The target is a MoaD family protein from the TACK group of archaea, part of a family of small sulfur carriers with a ubiquitin-like fold.

Target sequence: MRVNVKFHAFYKDVAGTDHVTFEMPEGSTVLDLLRAIEERFEGFRGKLIDRKVGSRSYILVRRGEWPGMEDALEDGDEFSLFPPLGGG

The binder is a nanobody, which starts as: QVQLQESGGGSVQAGGSLKLSCAASGRTSIIFIMGWFRQAPGQDREFVATILIGGDTEYADSVKGRFTISRDNAKNTGYLQMNSLKPEDTAVYYCAAIVLDLRTGEFSYDYWGQGTQVTVSS

Predicted complex (target, then binder):
């Protein structure tokens, strides 16, 4: 299944592009997508898999909402990845 | 360029309530994501709350259960309802936003308001 990610603000520079499409296995989760982003883009390595409760290190949005890490991906999903507000 | 204007600050006794507002200027610019931050004298600016255009919210642990962030998309305005205020809530409160320009479809990042003072006396 195909999942689209848009990078916003300075994350475009971190990724070296403003968007990417992943081919994800059926049954993949949002957490799997975050791992795929870290694997493909060295600038995100170690920064998206947040193990600290209450840490704000980025904003991930699907259709105007925060997805849960264990939520299933759907074919044609679009995600936007922003730096944290006030983080500049 | 969009301007953010905070209002609703003031002085209140502990246990009291205040409601802050953050209005975005511009007829074709809308708040996509908005947040409240605060800074007490001698402290780093800290995150308070954020709300997405779809209505999802996040709060700092220190305010969860007492503060409620909301938005009125028709007025292009966000709000912070602050209940059960404590002296440690005393700070300048800033709103920040990511704004979508409806004419271009482009996001503009990291707009800040001028700040509004909240003072909570014991």
């Amino acid at each position: 299944m195909r999942v689209n990610v848009k990078f916003h603000a300075f994350y475009k520079d971190v990724a070296g592009t403003d968007h990417v499409t992943f081919e994800m296995p059926e049954g993949s989760t949002v957490l799997d997508l975050l791992r795929a982003i870290e694997e493909r883009f060295e600038g995100f390595r170690g920064k998206l898999i947040d193990r600290k409760v209450g840490s704000r290190s980025y904003i991930l949005v699907r259709r105007g909402e925060w997805p849960g890490m264990e939520d299933a991906l759907e074919d044609g999903d679009e995600f936007s990845l922003f730096p944290p507000l006030g983080g500049g | 360029q969009v301007q953010l204007q905070e209002s609703g600050g003031g002085s209140v006794q502990a246990g009291g309530s205040l409601k802050l507002s953050c209005a975005a200027s511009g007829r074709t610019s809308i708040i996509f994501i908005m947040g409240w931050f605060r800074q007490a004298p001698g402290q780093d600016r800290e995150f308070v709350a954020t709300i997405l255009i779809g209505g999802d919210t996040e709060y700092a642990d220190s305010v969860k259960g007492r503060f409620t962030i909301s938005r009125d998309n028709a007025k292009n305005t966000g709000y912070l309802q602050m209940n059960s205020l404590k002296p440690e809530d005393t700070a300048v409160y800033y709103c920040a936003a990511i704004v979508l320009d409806l004419r271009t479809g482009e996001f503009s990042y990291d707009y800040w308001g001028q700040g509004t003072q909240v003072t909570v006396s014991s």

The site on the target combines strand residues, including Ile59, Val61 and Phe82, with loops at Ala9, Gly54 to Arg56 and Arg63 to Trp66, and the tail from Pro83 to Gly87. Numbering runs sequentially along each chain and follows no antibody scheme.

Every structure and every effect on binding here is computed, not measured. Each candidate is made from the best design so far, called the parent, and compared with it.

If the binder carried Ile33→Leu + Leu52→Phe, would its binding get stronger? These residues sit in CDR1 and CDR2, two of its three binding loops, and their contacts are unknown because the starting design has no reliable placement on the target. No, it is predicted to weaken instead. The candidate has no reliable placement either. Both mutations keep a hydrophobic side chain while altering its shape, and their effects cannot be separated.

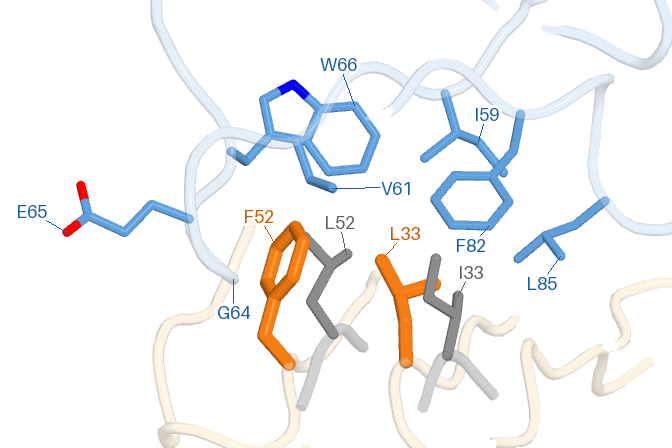
Ile33→Leu + Leu52→Phe, with old side chains in gray, new ones in orange and target residues, including Ile59, Trp66 and Phe82, in blue. Only one of the repeated predictions is pictured each time, with dashes for its possible hydrogen bonds; the description keeps to bonds found in a majority of the models.

Might Phe32→Trp + Tyr109→Gln be expected to bind more poorly? The old residues are aromatics in CDR1 and CDR3, neither with a known partner. Yes, poorer binding is expected. Enlarging one ring or trading the other for a polar amide could be responsible, but the pose remains too uncertain to say.

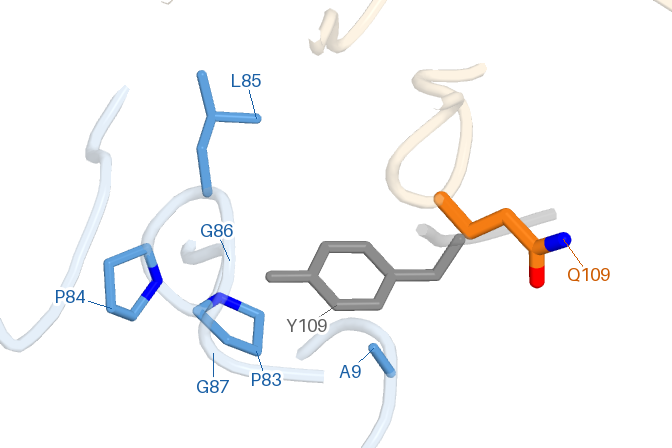
Tyr109→Gln with the target's Ala9 and Pro83 to Gly87.

Is Ile33→Trp predicted to improve on the parent? This time the CDR1 isoleucine, its contacts still undefined, changes alone. No, it is a predicted step backward. No clear pose emerges, though one plausible reading is that this position has too little room for tryptophan's double ring.

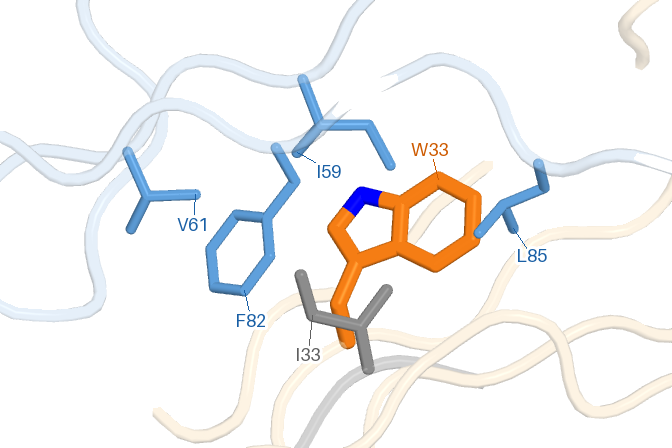
Ile33→Trp with the target's Ile59, Val61, Phe82 and Leu85.

Would Thr57→Val, at a CDR2 residue with no established contacts, strengthen the binder's grip? No, modelled binding stays roughly where it was. Valine keeps threonine's branched shape and replaces its hydroxyl with a methyl group, so that hydroxyl seems to matter little in this still unsettled complex.

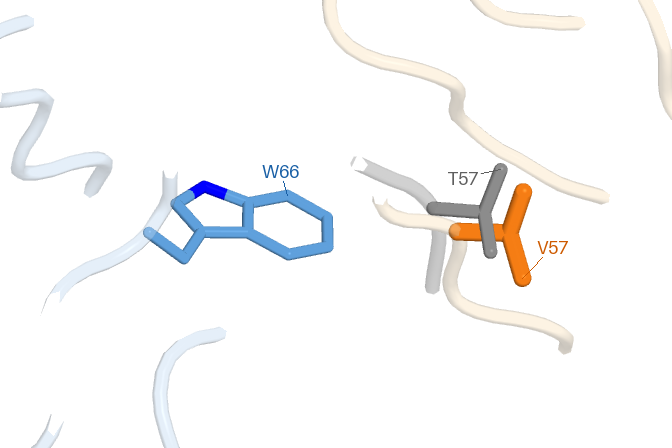
Thr57→Val with the target's Trp66.

Is Arg103→Asp an upgrade? It reverses the charge of a CDR3 residue whose partners cannot be assigned. No, the prediction is more of a sidegrade. The binder still finds no definite position, and its indifference to the swap suggests that charge here contributes little at this stage.

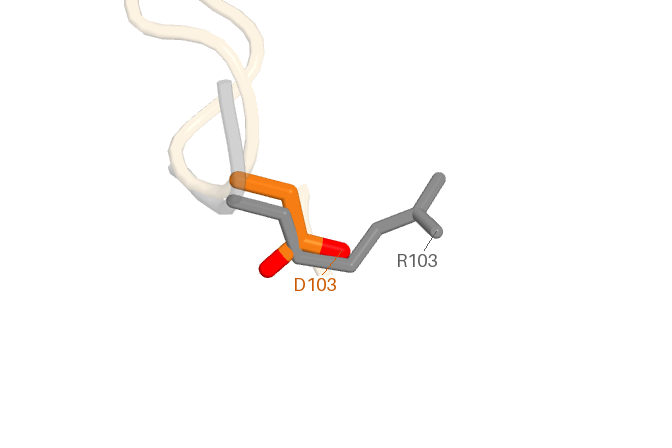
Arg103→Asp, with no target residue near enough to draw.

Does Gly54→Trp gain or lose affinity for the target? The glycine lies in CDR2, with no dependable contacts to describe. It loses predicted affinity. Glycine permits backbone turns that other residues resist, so tryptophan may strain or crowd the loop, although the uncertain pose cannot confirm this.

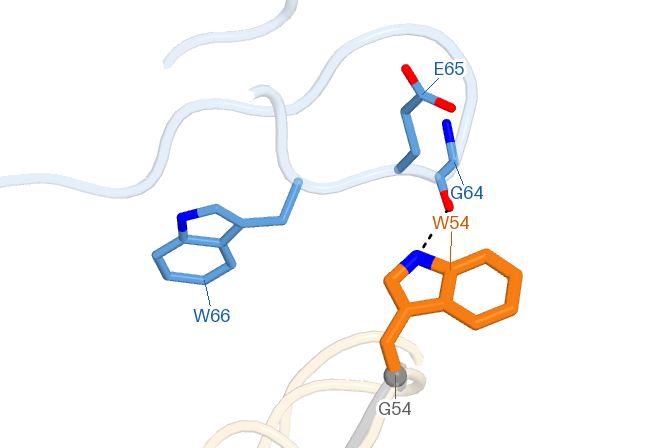
Gly54→Trp with the target's Gly64, Glu65 and Trp66, the parent overlaid on the candidate's pose.

If the binder carried Leu52→Ala + Phe107→His, would it bind more strongly? Neither hydrophobic residue, one in CDR2 and one in CDR3, has a trustworthy position against the target. No, the computed binding weakens. The pair takes away nonpolar surface, which might explain the loss, but there is no firm pose and no way to blame either mutation alone.

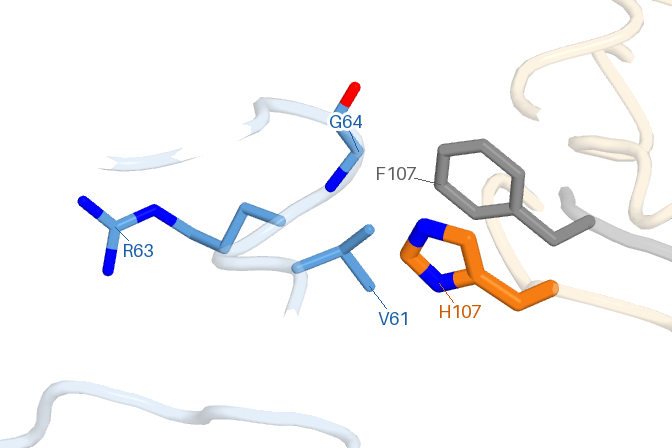
Phe107→His with the target's Val61, Arg63 and Gly64, the parent overlaid on the candidate's pose.

Might Phe32→Val be expected to bind more poorly? It replaces the CDR1 ring, whose partners are unresolved, with a small branched side chain. Yes, poorer binding is expected. The placement stays doubtful, but this single mutation suggests that phenylalanine's size or flat face is useful here.

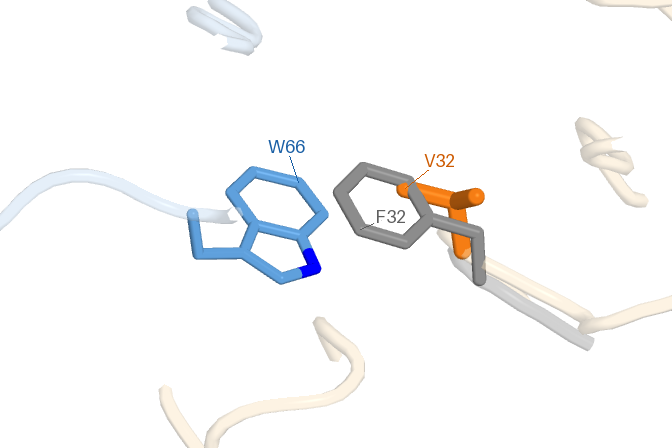
Phe32→Val with the target's Trp66, the parent overlaid on the candidate's pose.

Is Leu52→Val + Ile53→Gly predicted to be an improvement on the parent? It trims two CDR2 neighbors with no known contacts. No, the two designs come out roughly equal. The candidate also lacks a settled pose, and the bulk removed appears to offer little net benefit in this setting.

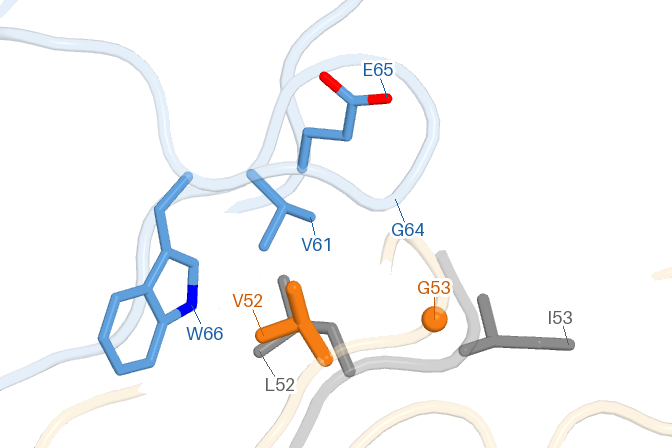
Leu52→Val + Ile53→Gly with the target's Val61 and Gly64 to Trp66.

Would Ala96→Val tighten the binder's hold? The alanine sits at the base of CDR3, where no target contact can be established. No, predicted binding stays about where it was. The extra methyl groups seem to be tolerated without helping the binder settle on the target.

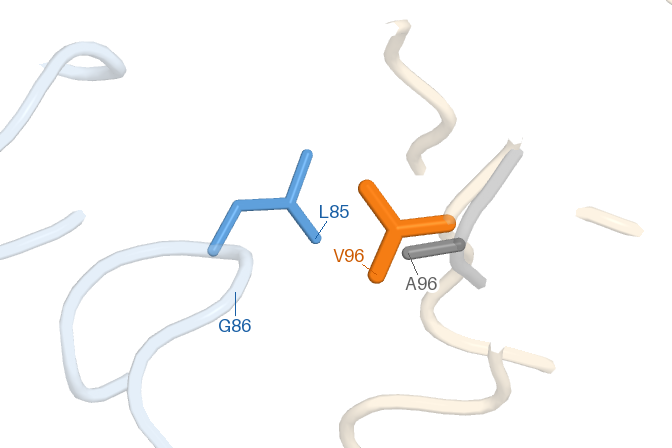
Ala96→Val with the target's Leu85 and Gly86.

Is Ile33→Gly an upgrade? It removes this CDR1 side chain entirely, with its partners still unknown. No, it is a predicted downgrade, again without a dependable pose. Since glycine and tryptophan each do worse than isoleucine, a medium-sized hydrophobic residue probably suits the position.

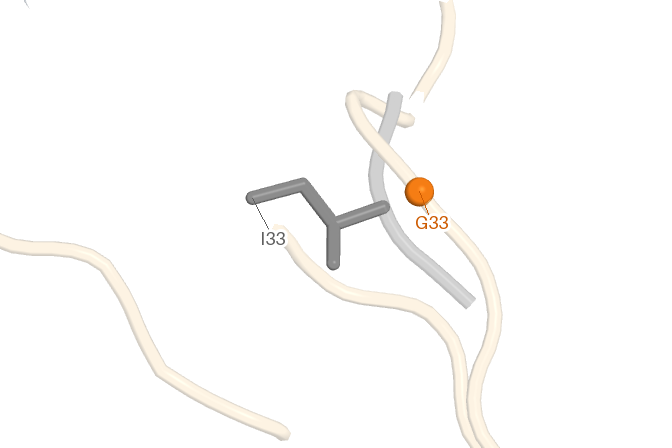
Ile33→Gly, the parent overlaid on the candidate's pose, with no target residue close enough to show.

Does Thr50→Glu + Ile98→Leu gain or lose affinity? The threonine in CDR2 and the isoleucine in CDR3 have no assignable contacts in the parent. It gains predicted affinity, and this candidate becomes the new parent.

There is now a pose clear enough to read. The binder's Glu50 forms a salt bridge with the target's Arg56, while its Leu98 rests against the target's Phe82. Glutamate supplies a reach and a negative charge that threonine lacks, and leucine, branching farther from the backbone than isoleucine, may fit the aromatic ring better. Either or both could account for the gain.

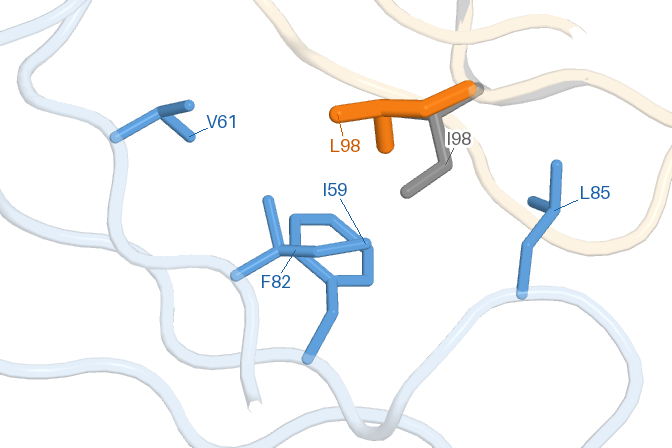
Ile98→Leu with the target's Ile59, Val61, Phe82 and Leu85, the earlier binder overlaid on the candidate's pose.

If the binder carried Ile33→Val + Tyr109→Met, would its binding get stronger? In the parent, Ile33 nestles against the target's Ile59, Trp66 and Leu85. Tyr109 lies against the target's Ala9 and Phe82 to Leu85, and hydrogen bonds to the backbone of Pro83 and Pro84. No, binding is predicted to stay about the same, so the parent is kept.

Val33 retains the same partners, whereas Met109 touches only Phe82 and Leu85 and makes neither hydrogen bond. The contacts do not explain why that loss costs so little. Perhaps covering those hydrophobic residues is the main job of position 109.

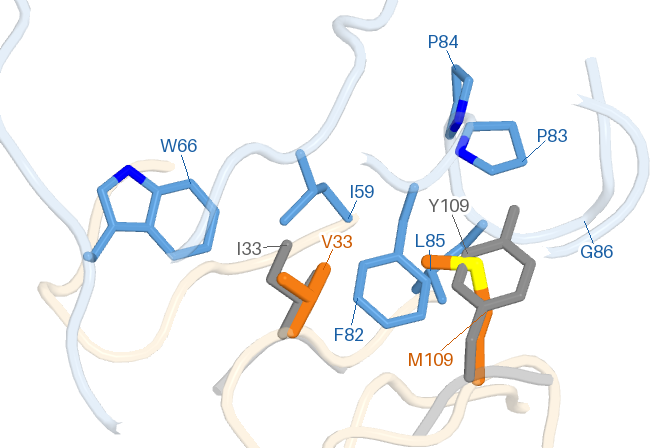
Ile33→Val + Tyr109→Met with target residues including Ile59, Trp66, Phe82 and Leu85.

Might Thr104→Ser be expected to bind more poorly? This CDR3 threonine hydrogen bonds through its backbone to the target's Arg63. No, predicted binding is similar, and the mutation is not carried forward. Ser104 has no consistent contact with the target, which suggests that the bond was a minor contributor.

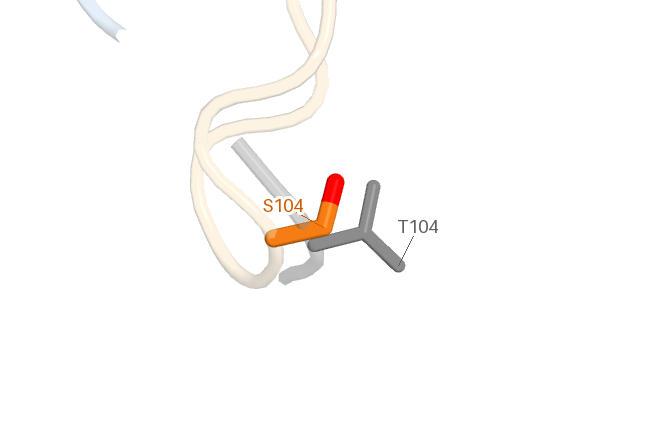
Thr104→Ser, with no target residue within drawing range.

Is Leu100→Glu predicted to improve on the parent? The leucine, in CDR3, leans on the target's Gly64. Yes, it is a large predicted improvement, and Glu100 joins Glu50 and Leu98 in the new parent.

Glu100 lies along the target's Arg63 and hydrogen bonds to the backbone of Gly64. Elsewhere, the binder's Ile30 and Phe32 now meet Gly64 while its Phe107 loses that contact, and its Glu50 adds close packing against the target's Arg56. A carboxylate can accept a backbone hydrogen bond as leucine's side chain cannot, and this probably helps seat the target loop against CDR1. The arginine's positive charge may also favor glutamate, although no salt bridge appears between them.

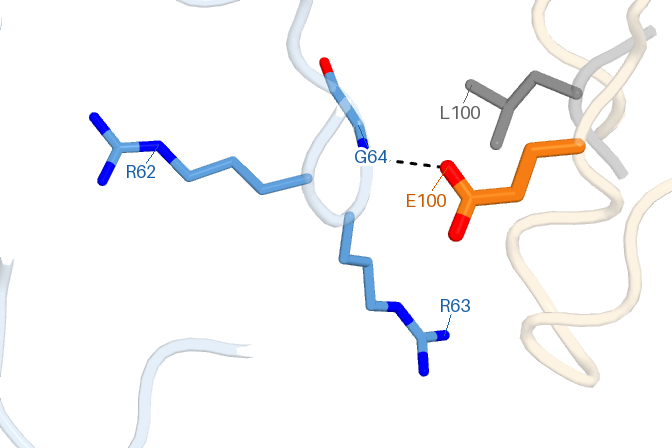
Leu100→Glu with the target's Arg62, Arg63 and Gly64.

Would Glu50→Leu strengthen the binder's grip? The glutamate both presses against the target's Arg56 and forms a salt bridge with it. No, it greatly weakens the modelled grip, and Glu50 stays. With leucine, the binder can no longer be placed reliably at all. Leucine has comparable bulk but no charge, so the pairing with Arg56 is probably an anchor for the whole interface.

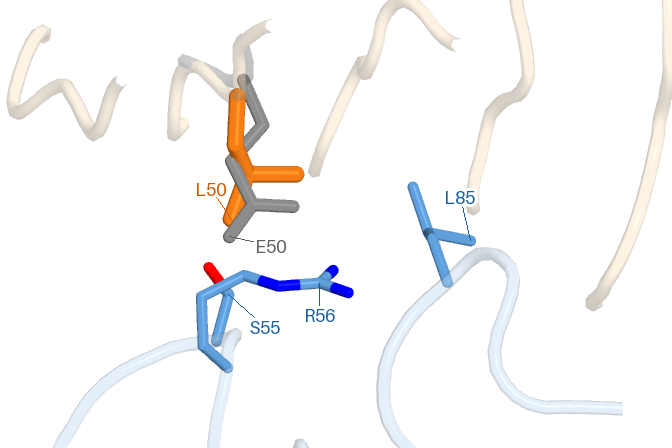
Glu50→Leu with the target's Ser55, Arg56 and Leu85, the candidate overlaid on the parent's pose.

Is Arg103→Glu + Tyr109→Trp an upgrade? Arg103 only grazes the target's Arg63. Tyr109 contacts the target's Ala9, Phe82, Pro83 and Leu85, with hydrogen bonds to the backbone of Pro83 and Pro84. No, it is a large predicted downgrade, and the parent stands.

Glu103 makes no lasting contact, and Trp109 keeps the packing partners but loses the hydrogen bonds. The pose also shifts. The binder's Phe32 leaves the target's Gly64 and Glu65 for Ile59, its Ile33 reaches the target's Pro84, and its Phe47 replaces Phe37 against the target's Gly86. The Met109 candidate lost the same hydrogen bonds at little cost, albeit in an earlier parent, so tryptophan's bulk is a more plausible cause than the missing bonds alone. A contribution from Glu103 cannot be excluded.

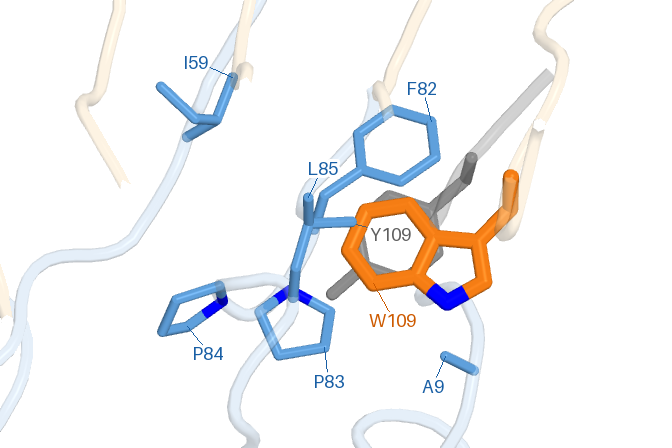
Tyr109→Trp with the target's Ala9, Ile59 and Phe82 to Leu85.

Does Glu58→His gain or lose affinity? This CDR2 glutamate sits against the target's Arg56 without forming a salt bridge. It gains predicted affinity, and the mutation is kept. His58 maintains the contact with Arg56, extends it to the target's Ser55 and hydrogen bonds to the backbone of the target's Gly54. With Glu50 already pairing with the arginine, a ring that can pack and donate a hydrogen bond may serve this loop better than a second negative charge.

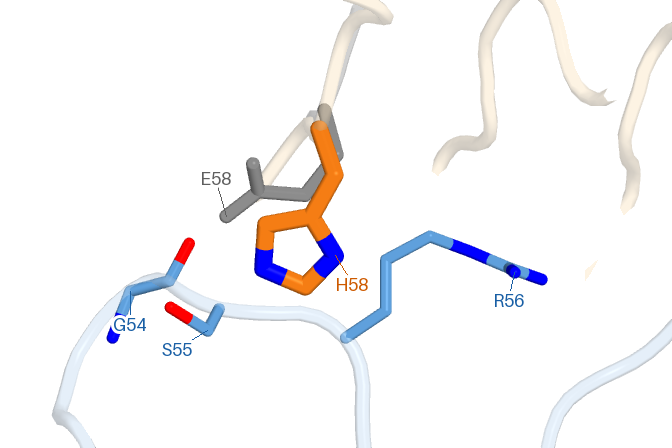
Glu58→His with the target's Gly54, Ser55 and Arg56.

The best design overall carries Thr50→Glu + Glu58→His + Ile98→Leu + Leu100→Glu. It is predicted to bind far better than the starting nanobody, with a confidently modelled interface.

Final sequence: QVQLQESGGGSVQAGGSLKLSCAASGRTSIIFIMGWFRQAPGQDREFVAEILIGGDTHYADSVKGRFTISRDNAKNTGYLQMNSLKPEDTAVYYCAALVEDLRTGEFSYDYWGQGTQVTVSS

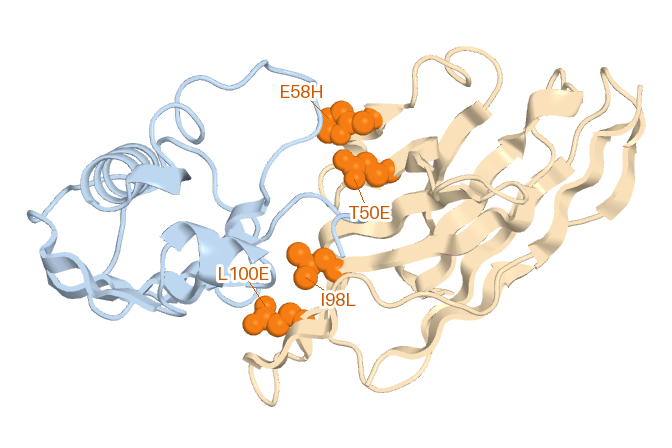
The whole final complex, with the target in pale blue, the binder in pale orange and the side chains that differ from the start as orange spheres.

Against this target, the predictions favor a hydrophobic center flanked by well-placed polar groups. The clearest preferences are for glutamate at binder position 50, pairing with the target's Arg56, and glutamate at 100, meeting its Arg63 and the backbone of Gly64. Histidine at 58 adds a hold on the target's Gly54 to Arg56 loop.

In the center, the favored design puts aromatic rings at 32 and 107 and medium-sized aliphatic side chains at 33 and 98, together covering the target's Ile59, Val61, Trp66, Phe82 and Leu85. The binder's Leu52 and Ile53 also meet Trp66. Its Tyr109 and Asp110 hydrogen bond to the backbone of the target's tail, with framework residues Phe37 and Trp112 alongside, though of these four only Tyr109 is tested by mutation.

Above all, the predictions argue against replacing the charge at 50 with a hydrophobic side chain. Less certainly, since the evidence comes from designs without a clear pose, they disfavor valine at 32, either extreme of size at 33 and tryptophan at binder position 54. Tryptophan at 109 also deserves caution, at least in combination with glutamate at 103.